# Side-chain substitutions in a minibinder against a DUF6314 protein

The target is a DUF6314 domain-containing protein from Planctomycetia.

Target sequence: MDTNYNLITLWQRLSAVNSLSFESTSKTDASGWSGEGRGQVVVETRDATTILFHELGQWQQNGGKQLAFSNVYRWTALHEVDGLRLEHLRFGSEQPVYLFDLRQNGEATWLSVEPHVCRQDLYAAVMTLTVDELQLRWTIEGPGKDECIDYVYY

Starting minibinder: MLFYNAEGEPIDVDEVDSVVRVRSIDYGSIYLVTDDGSLEVLAFPHEKAKEGVDKTQDILKEKIEDAEILEKLLKALEKIKEKVYDVDYLEVEL

Predicted starting complex, target first:
């Protein structure tokens, strides 16, 4: 089906990523967090349905100093439902943090099925595949918080 | 005096002018910051962020011998601890 073919294409694009950039914006003045970052992605293929994103880079608040960041994310292909699973491995593969599953909603778009809840904050995501880029938009909502982070993987 | 993080990266603690904590989704990171750069000391799950601040203080107490510099860092970390669940970014100048 077209949906299965689209996941196959998405997986190939995920597996070929080598770079990232992001821009963070806030709709609230008091608790707002705005900045941008860029870095490298090293993709580690674990098996046919599992890859790791080893992310390293620099991030800068608008007008602030640069901070180094690192992350490890695990992407799992869920072929039976034409979706993806995202887990955070910042603290090692033995202590994974499940974030959410994404399901296809449209020809080139995958949406988080349910938001990740961390204390009082809800993290949702929309992934969009384009010709040259893989876009991942995070939305964060919570008490006094309404933020958006736009990642571009390329 | 050079402080080395767990990955062996150095920073001159005599030149540190602020301590920063920033949250990214499910974790937060604590940095020592100078005019020329920054060094991540510790990252810790956000749901245990206060424990993360305490552990950062323990690391600094073990490795920093200058009592005046250490006292300033510990006070900055106490201010971070008070706000760690309220804001996603906090810089405390020494």
């Amino acid at each position: 089906m077209d949906t299965n073919y689209n996941l196959i294409t998405l997986w190939q694009r995920l597996s070929a990523v080598n770079s990232l950039s992001f821009e963070s914006t806030s709709k609230t003045d008091a608790s707002g967090w705005s900045g941008e970052g860029r870095g490298q992605v090293v993709v580690e293929t674990r098996d046919a349905t599992t890859i790791l994103f080893h992310e390293l880079g620099q991030w800068q608040q608008n007008g602030g100093k640069q901070l180094a960041f690192s992350n490890v994310y695990r992407w799992t292909a869920l072929h039976e439902v034409d979706g993806l699973r995202l887990e955070h491995l910042r603290f090692g593969s033995e202590q994974p943090v499940y974030l959410f599953d994404l399901r296809q909603n449209g020809e080139a778009t995958w949406l988080s099925v349910e938001p990740h809840v961390c204390r009082q904050d809800l993290y949702a995501a929309v992934m969009t595949l384009t010709v040259d880029e893989l876009q991942l938009r995070w939305t964060i909502e919570g008490p006094g918080k309404d933020e958006c982070i736009d990642y571009v993987y390329y | 005096m050079l402080f080395y993080n767990a990955e062996g990266e150095p920073i001159d603690v005599d030149e540190v002018d602020s301590v920063v904590r920033v949250r990214s989704i499910d974790y937060g990171s604590i940095y020592l910051v100078t005019d020329d750069g920054s060094l991540e000391v510790l990252a810790f799950p956000h749901e245990k962020a206060k424990e993360g601040v305490d552990k950062t203080q323990d690391i600094l107490k073990e490795k920093i011998e200058d009592a005046e510099i250490l006292e300033k860092l510990l006070k900055a970390l106490e201010k971070i601890k008070e706000k760690v669940y309220d804001v996603d970014y906090l810089e405390v100048e020494l």

Every structure and binding effect described here is a computational prediction, and none has been measured in a lab.

## 1. Y89I

The binder's Y89 sits on a strand and rests against target residues W33, W59 and Q61. Variant Y89I behaves in the model as a binder about equivalent to the starting design, which remains the parent sequence. Isoleucine reaches the same residues, suggesting that nonpolar contact here matters more than an aromatic ring.

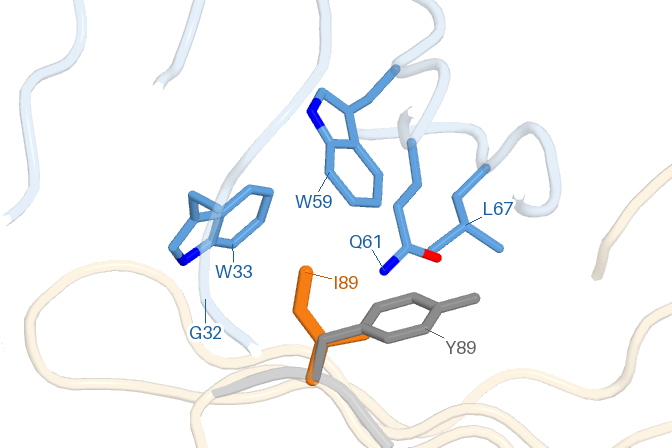
Y89I beside target G32, W33, W59, Q61 and L67, with the old side chain in gray, the new one in orange and target residues in blue. Dashes in these pictures mark polar contacts in a single prediction; the text goes by what most predictions agree on, which may be fewer bonds.

## 2. I25Y

I25, in a binder loop, lies against the target's Y123 and W138. The way I see the prediction, I25Y is a loss for binding. Tyrosine keeps those neighbors, reaches target Y73 and I149, and hydrogen bonds to Y151 and, through its backbone, Y123. The added contacts don't explain the decline, though the ring may be awkward to accommodate.

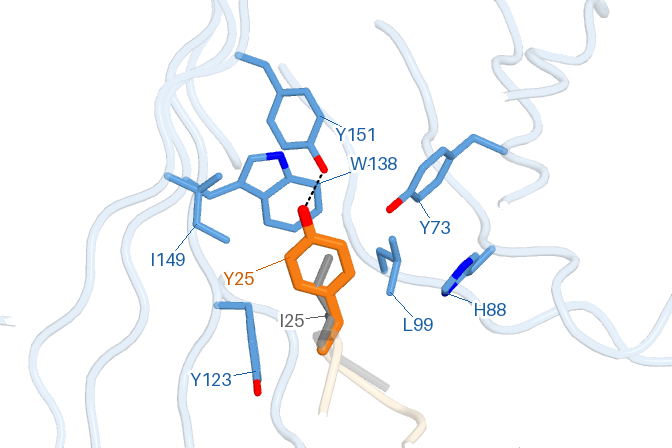
I25Y among target Y73, H88, L99, Y123, W138, I149 and Y151.

## 3. Y85D

The binder's helical Y85 leans on target R119. Given Y85D, the model expects diminished binding. Aspartate forms a salt bridge with R119, but that may be a poor trade: a tyrosine ring offers arginine a broad surface, while an ion pair must compete with water.

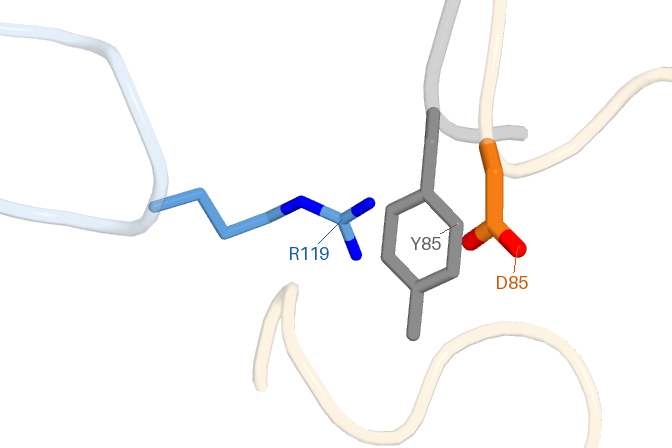
Y85D next to target R119.

## 4. S38R + E47M

The binder's strand residue S38 hydrogen bonds to the backbone of target Q66, and its loop residue E47 only grazes target V117, C118 and R119. Variant S38R + E47M comes out as a severely compromised binder in the prediction.

R38 keeps the hydrogen bond and touches target L67, M47 meets R119, and the salt bridge from binder D17 to target K65 disappears. Both substitutions make the binder more positive near basic target residues, which could hurt, but neither can be blamed individually.

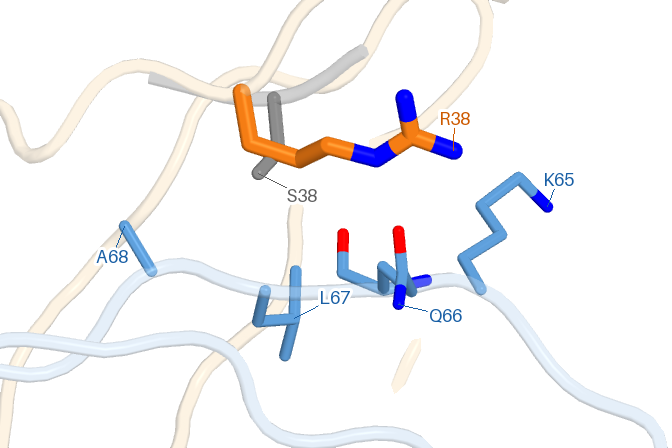
S38R with target K65, Q66, L67 and A68.

## 5. Y31I + Y85A

On a binder strand, Y31 covers target L67 and hydrogen bonds to the backbone of A68, while Y85 rests on target R119. I read Y31I + Y85A as a predicted loss for binding. I31 hardly reaches A68, and A85 holds R119 only through a backbone hydrogen bond. Losing either ring could account for the result.

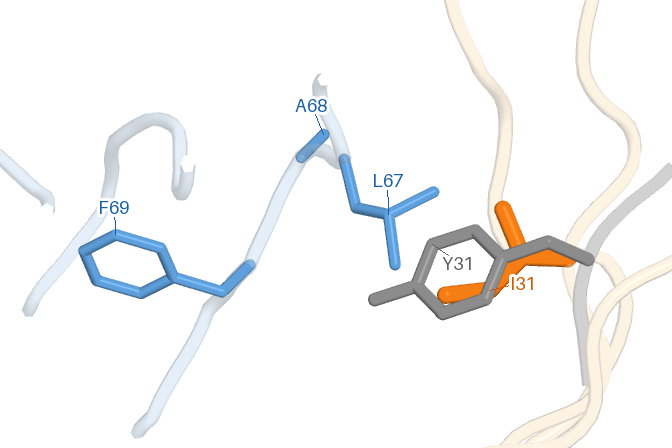
Y31I facing target L67, A68 and F69.

## 6. F44K

The binder's strand residue F44 makes only glancing contact with target F91. With F44K, the model expects sharply diminished binding. It cannot place the variant on the target reliably, so there are no new contacts to interpret. Phenylalanine may support the binder's own fold in a way that charged lysine cannot.

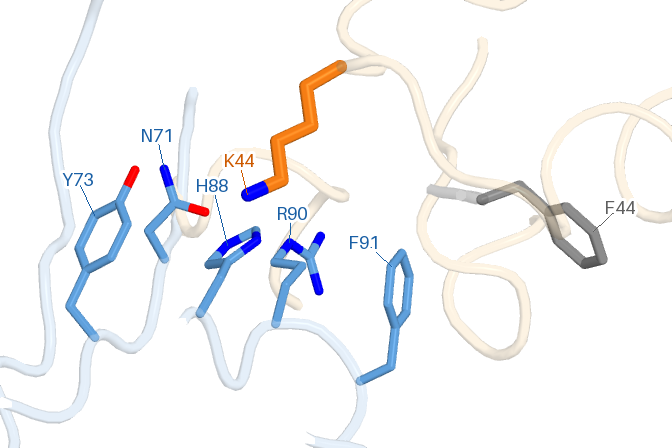
F44K laid onto the earlier design's pose, near target N71, Y73, H88, R90 and F91.

## 7. F44H

The same F44, at the fringe of target F91, now becomes histidine. Variant F44H is predicted to be a badly compromised binder, again with no dependable placement. A smaller, polar ring is evidently not enough. Both replacements fit the idea that this position needs hydrophobic bulk, although its slight target contact cannot explain such large effects.

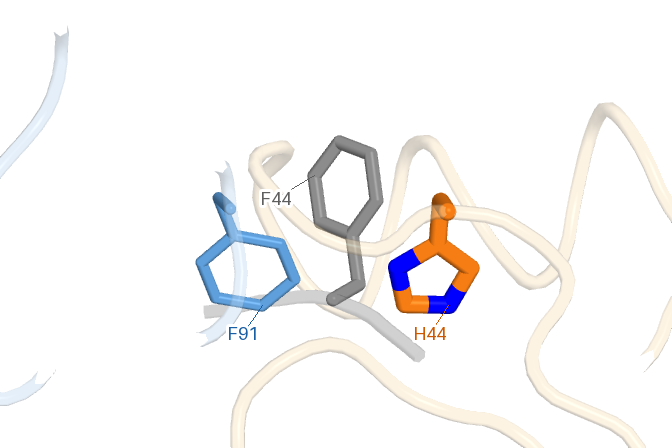
F44H laid onto the earlier design's pose, near target F91.

## 8. V22M + R23S

These residues are neighbors on a binder strand. V22 touches target W33 and W59. R23 forms a salt bridge with target D121 and hydrogen bonds to Y123 and the C118 backbone, but also sits near the like charge of K145. As I see it, V22M + R23S is a predicted gain for binding, and it becomes the parent sequence.

M22 extends to target L67, while S23 gives up arginine's contacts and makes a backbone hydrogen bond to W33. Nearby, binder I25 picks up target L99 and I149, and binder D26 switches its hydrogen bond from target H88 to H116. Fuller hydrophobic packing and relief from charge repulsion are both plausible, and the pair doesn't separate them.

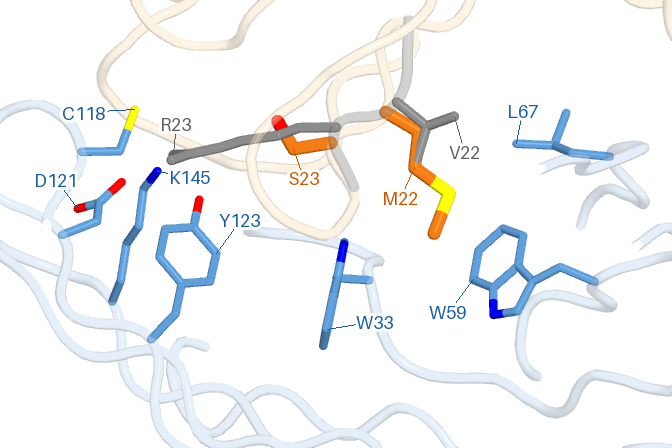
V22M + R23S with target W33, W59, L67, C118, D121, Y123 and K145.

## 9. E47L

In the new parent sequence, the binder's E47 lies against target R119. Given E47L, the model expects weaker binding. Leucine still touches R119, but binder Y89 loses contact with target W33. An acid may suit this positively charged neighborhood even without a salt bridge, which would also fit the earlier candidate containing E47M.

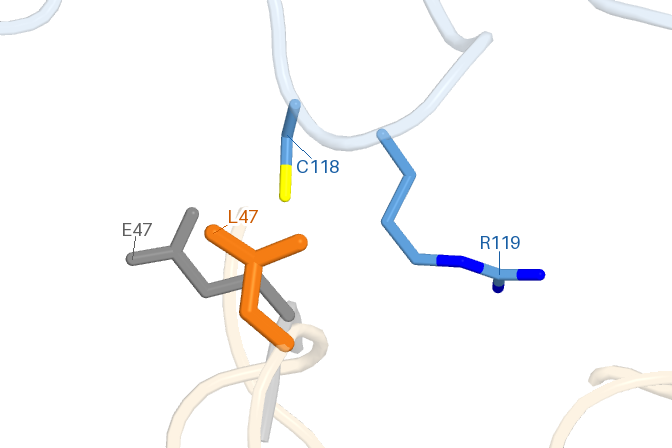
E47L beside target C118 and R119.

## 10. M22N + D26L

Binder M22 contacts target W33, W59 and L67, while the binder's loop residue D26 hydrogen bonds to target H116 and touches C118. Variant M22N + D26L behaves as a compromised binder in the model.

N22 hydrogen bonds to W33 and still meets W59 and L67. L26 trades its old partners for target Y73, H88, L99 and Y123. The cost could come from placing a polar amide in a hydrophobic patch, losing the H116 bond, or both.

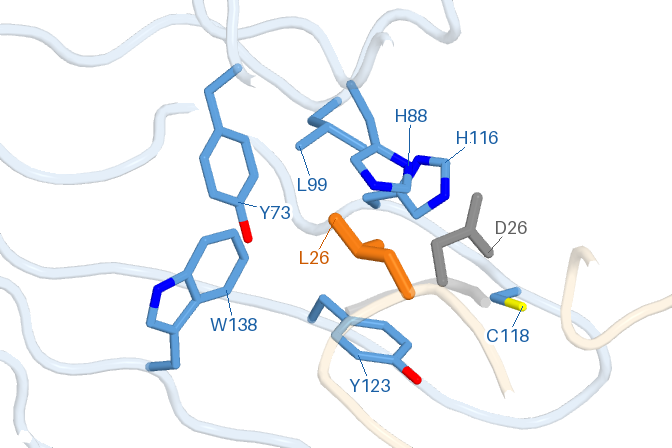
D26L among target Y73, H88, L99, H116, C118, Y123 and W138.

## 11. M22I + Y31L

The binder's M22 spans target W33, W59 and L67, and its Y31 touches L67 and bonds to the A68 backbone. I take M22I + Y31L to be a large predicted loss for binding.

The binder shifts on the target. I22 only skims W59 and L67, and L31 keeps L67 but loses the hydrogen bond. Both new residues are hydrophobic, so reach and shape probably matter too, though their shares of the loss are unknown.

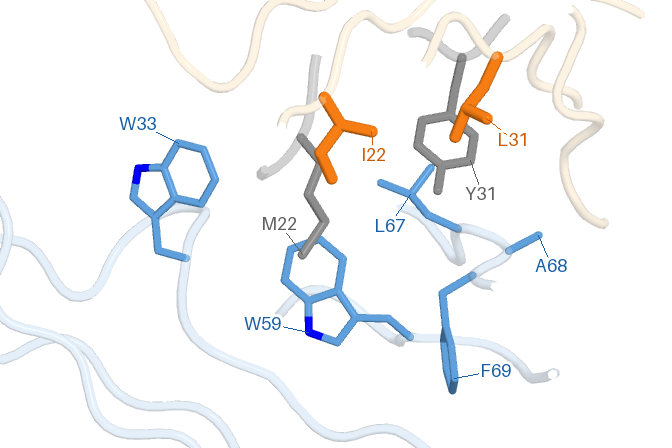
M22I + Y31L with target W33, W59, L67, A68 and F69.

## 12. Y31L + E91Y

This candidate pairs the substitution at Y31, the binder's link to target L67 and A68, with one at binder E91, a strand residue that forms a salt bridge with target K65. For Y31L + E91Y, the model expects greatly diminished binding.

L31 is left just brushing A68, and Y91 lies against K65 without the charge pairing. Every replacement of Y31 so far loses the A68 hydrogen bond, which suggests that tyrosine is useful, but each comes with a second substitution.

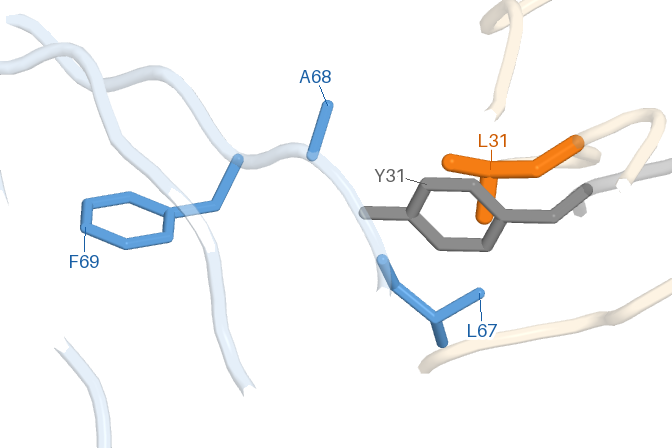
Y31L facing target L67, A68 and F69.

## 13. E40Q

E40, on a binder strand, forms a salt bridge with target R90. Variant E40Q is predicted to bind about as well as the parent sequence, which is retained. Neutral glutamine has only marginal contact with target A68 and R90, so the salt bridge appears to contribute little.

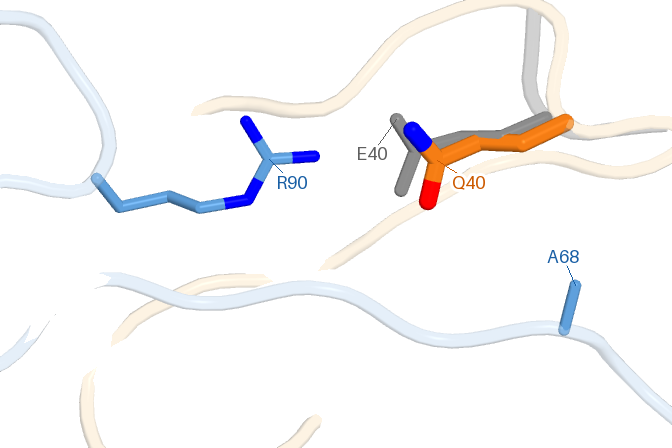
E40Q near target A68 and R90.

## 14. E40D

Here binder E40, the partner of target R90, is shortened but keeps its charge. To my eye, E40D is a predicted non-event for binding, and it is not carried forward. Aspartate preserves the salt bridge. Together with E40Q, this suggests a position tolerant of modest changes in length or charge.

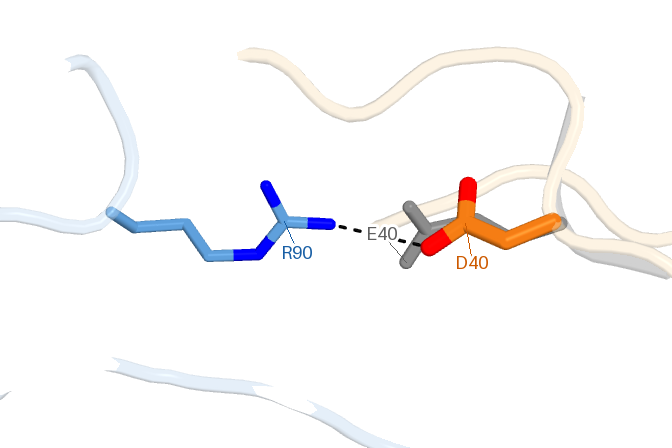
E40D next to target R90.

## 15. M22F

The binder's M22 sits against target W33, W59 and L67. Given M22F, the model expects improved binding, and this candidate becomes the parent sequence.

Phenylalanine touches the same residues, and binder D26 gains contact with target Y123. A broad, rigid ring probably fits the tryptophans better than flexible methionine does. With only one substitution, the predicted gain can be assigned to position 22.

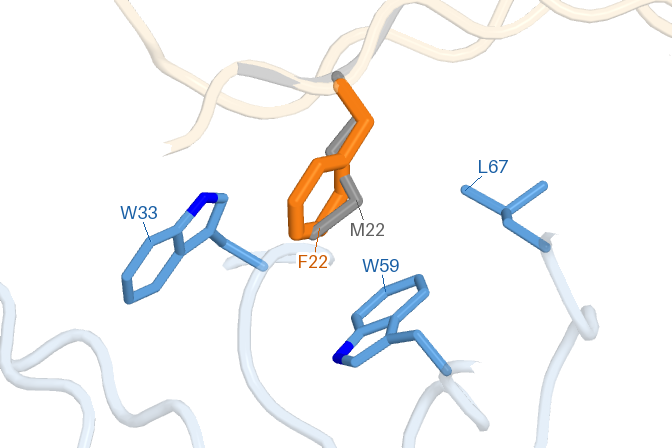
M22F against target W33, W59 and L67.

## 16. S23R + Y85D

Binder S23 makes a backbone hydrogen bond to target W33, and binder Y85 rests on target R119. Variant S23R + Y85D emerges from the model as a heavily compromised binder.

R23 keeps the W33 bond and recovers its links to target D121 and Y123, along with its proximity to K145. D85 forms a salt bridge with R119, while binder I25 loses target L99, I140 and I149. The new ion pairs may not repay that lost packing. Y85D was unfavorable alone, so arginine's share is uncertain.

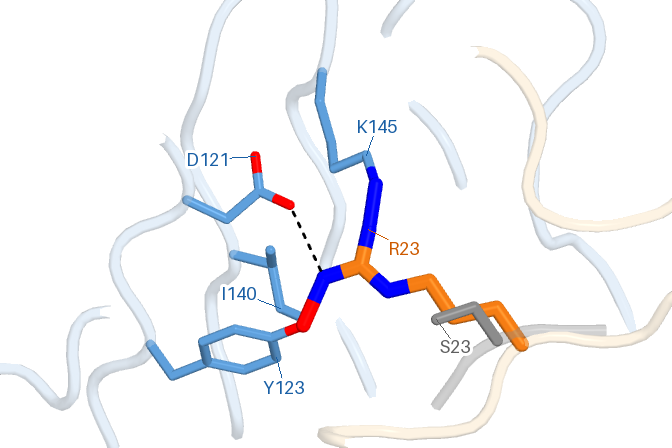
S23R with target D121, Y123, I140 and K145.

## 17. F22V + Y85D

The binder's F22 covers target W33, W59 and L67, and its Y85 lies along target R119. The way I read the model, F22V + Y85D is a major loss for binding.

V22 no longer reaches W59, D85 scarcely meets R119, and binder I25 loses target L99 and I140. Valine probably underfills the tryptophan patch, adding to the penalty already predicted for Y85D.

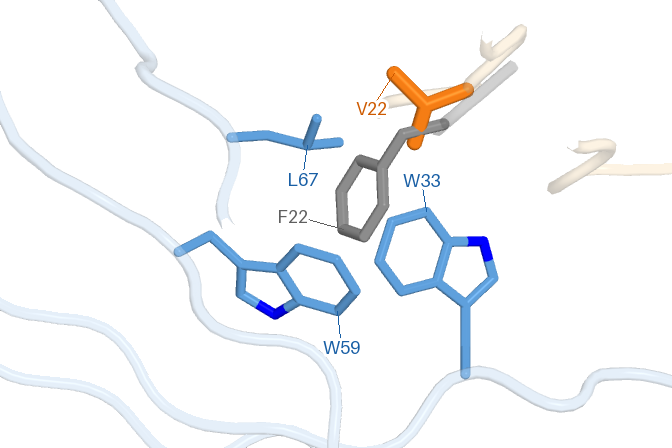
F22V against target W33, W59 and L67.

## What this target wants from a binder

The best design is candidate 15, which carries V22F + R23S relative to the start. It is predicted to bind far better than the starting minibinder, and its interface is modelled with confidence.

Final sequence: MLFYNAEGEPIDVDEVDSVVRFSSIDYGSIYLVTDDGSLEVLAFPHEKAKEGVDKTQDILKEKIEDAEILEKLLKALEKIKEKVYDVDYLEVEL

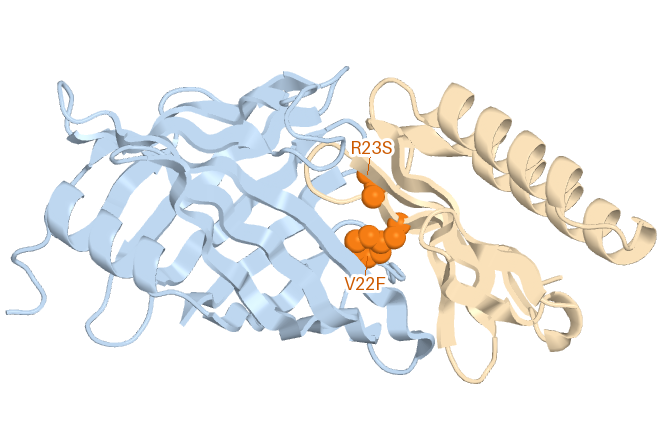
The final complex, with the target in pale blue, the binder in pale orange and side chains that differ from the start as orange spheres.

The predictions favor a large hydrophobic side chain at binder position 22, with phenylalanine the best of those tried against target W33, W59 and L67. Tyrosine or isoleucine serves beside it at 89. At 25, they prefer isoleucine to tyrosine for the patch of target L99, Y123, W138, I140 and I149. Serine at 23 accompanies the best designs, although its effect is never isolated.

They also favor keeping the binder's F44, its Y85 and E47 beside target R119, and, on evidence from paired substitutions only, Y31 against target L67 and A68 and D26 at target H116. Binder Y27 against target N71, R90 and F91, and binder D17 paired with target K65, belong to the final interface but are untested. Position 40 accepts glutamate, aspartate or glutamine.

The changes to avoid, according to the model, are lysine or histidine at 44, aspartate at 85 and leucine at 47, and probably smaller or polar residues at 22. Across these candidates, well-fitted hydrophobic and aromatic contact is a better guide to predicted binding than an extra salt bridge.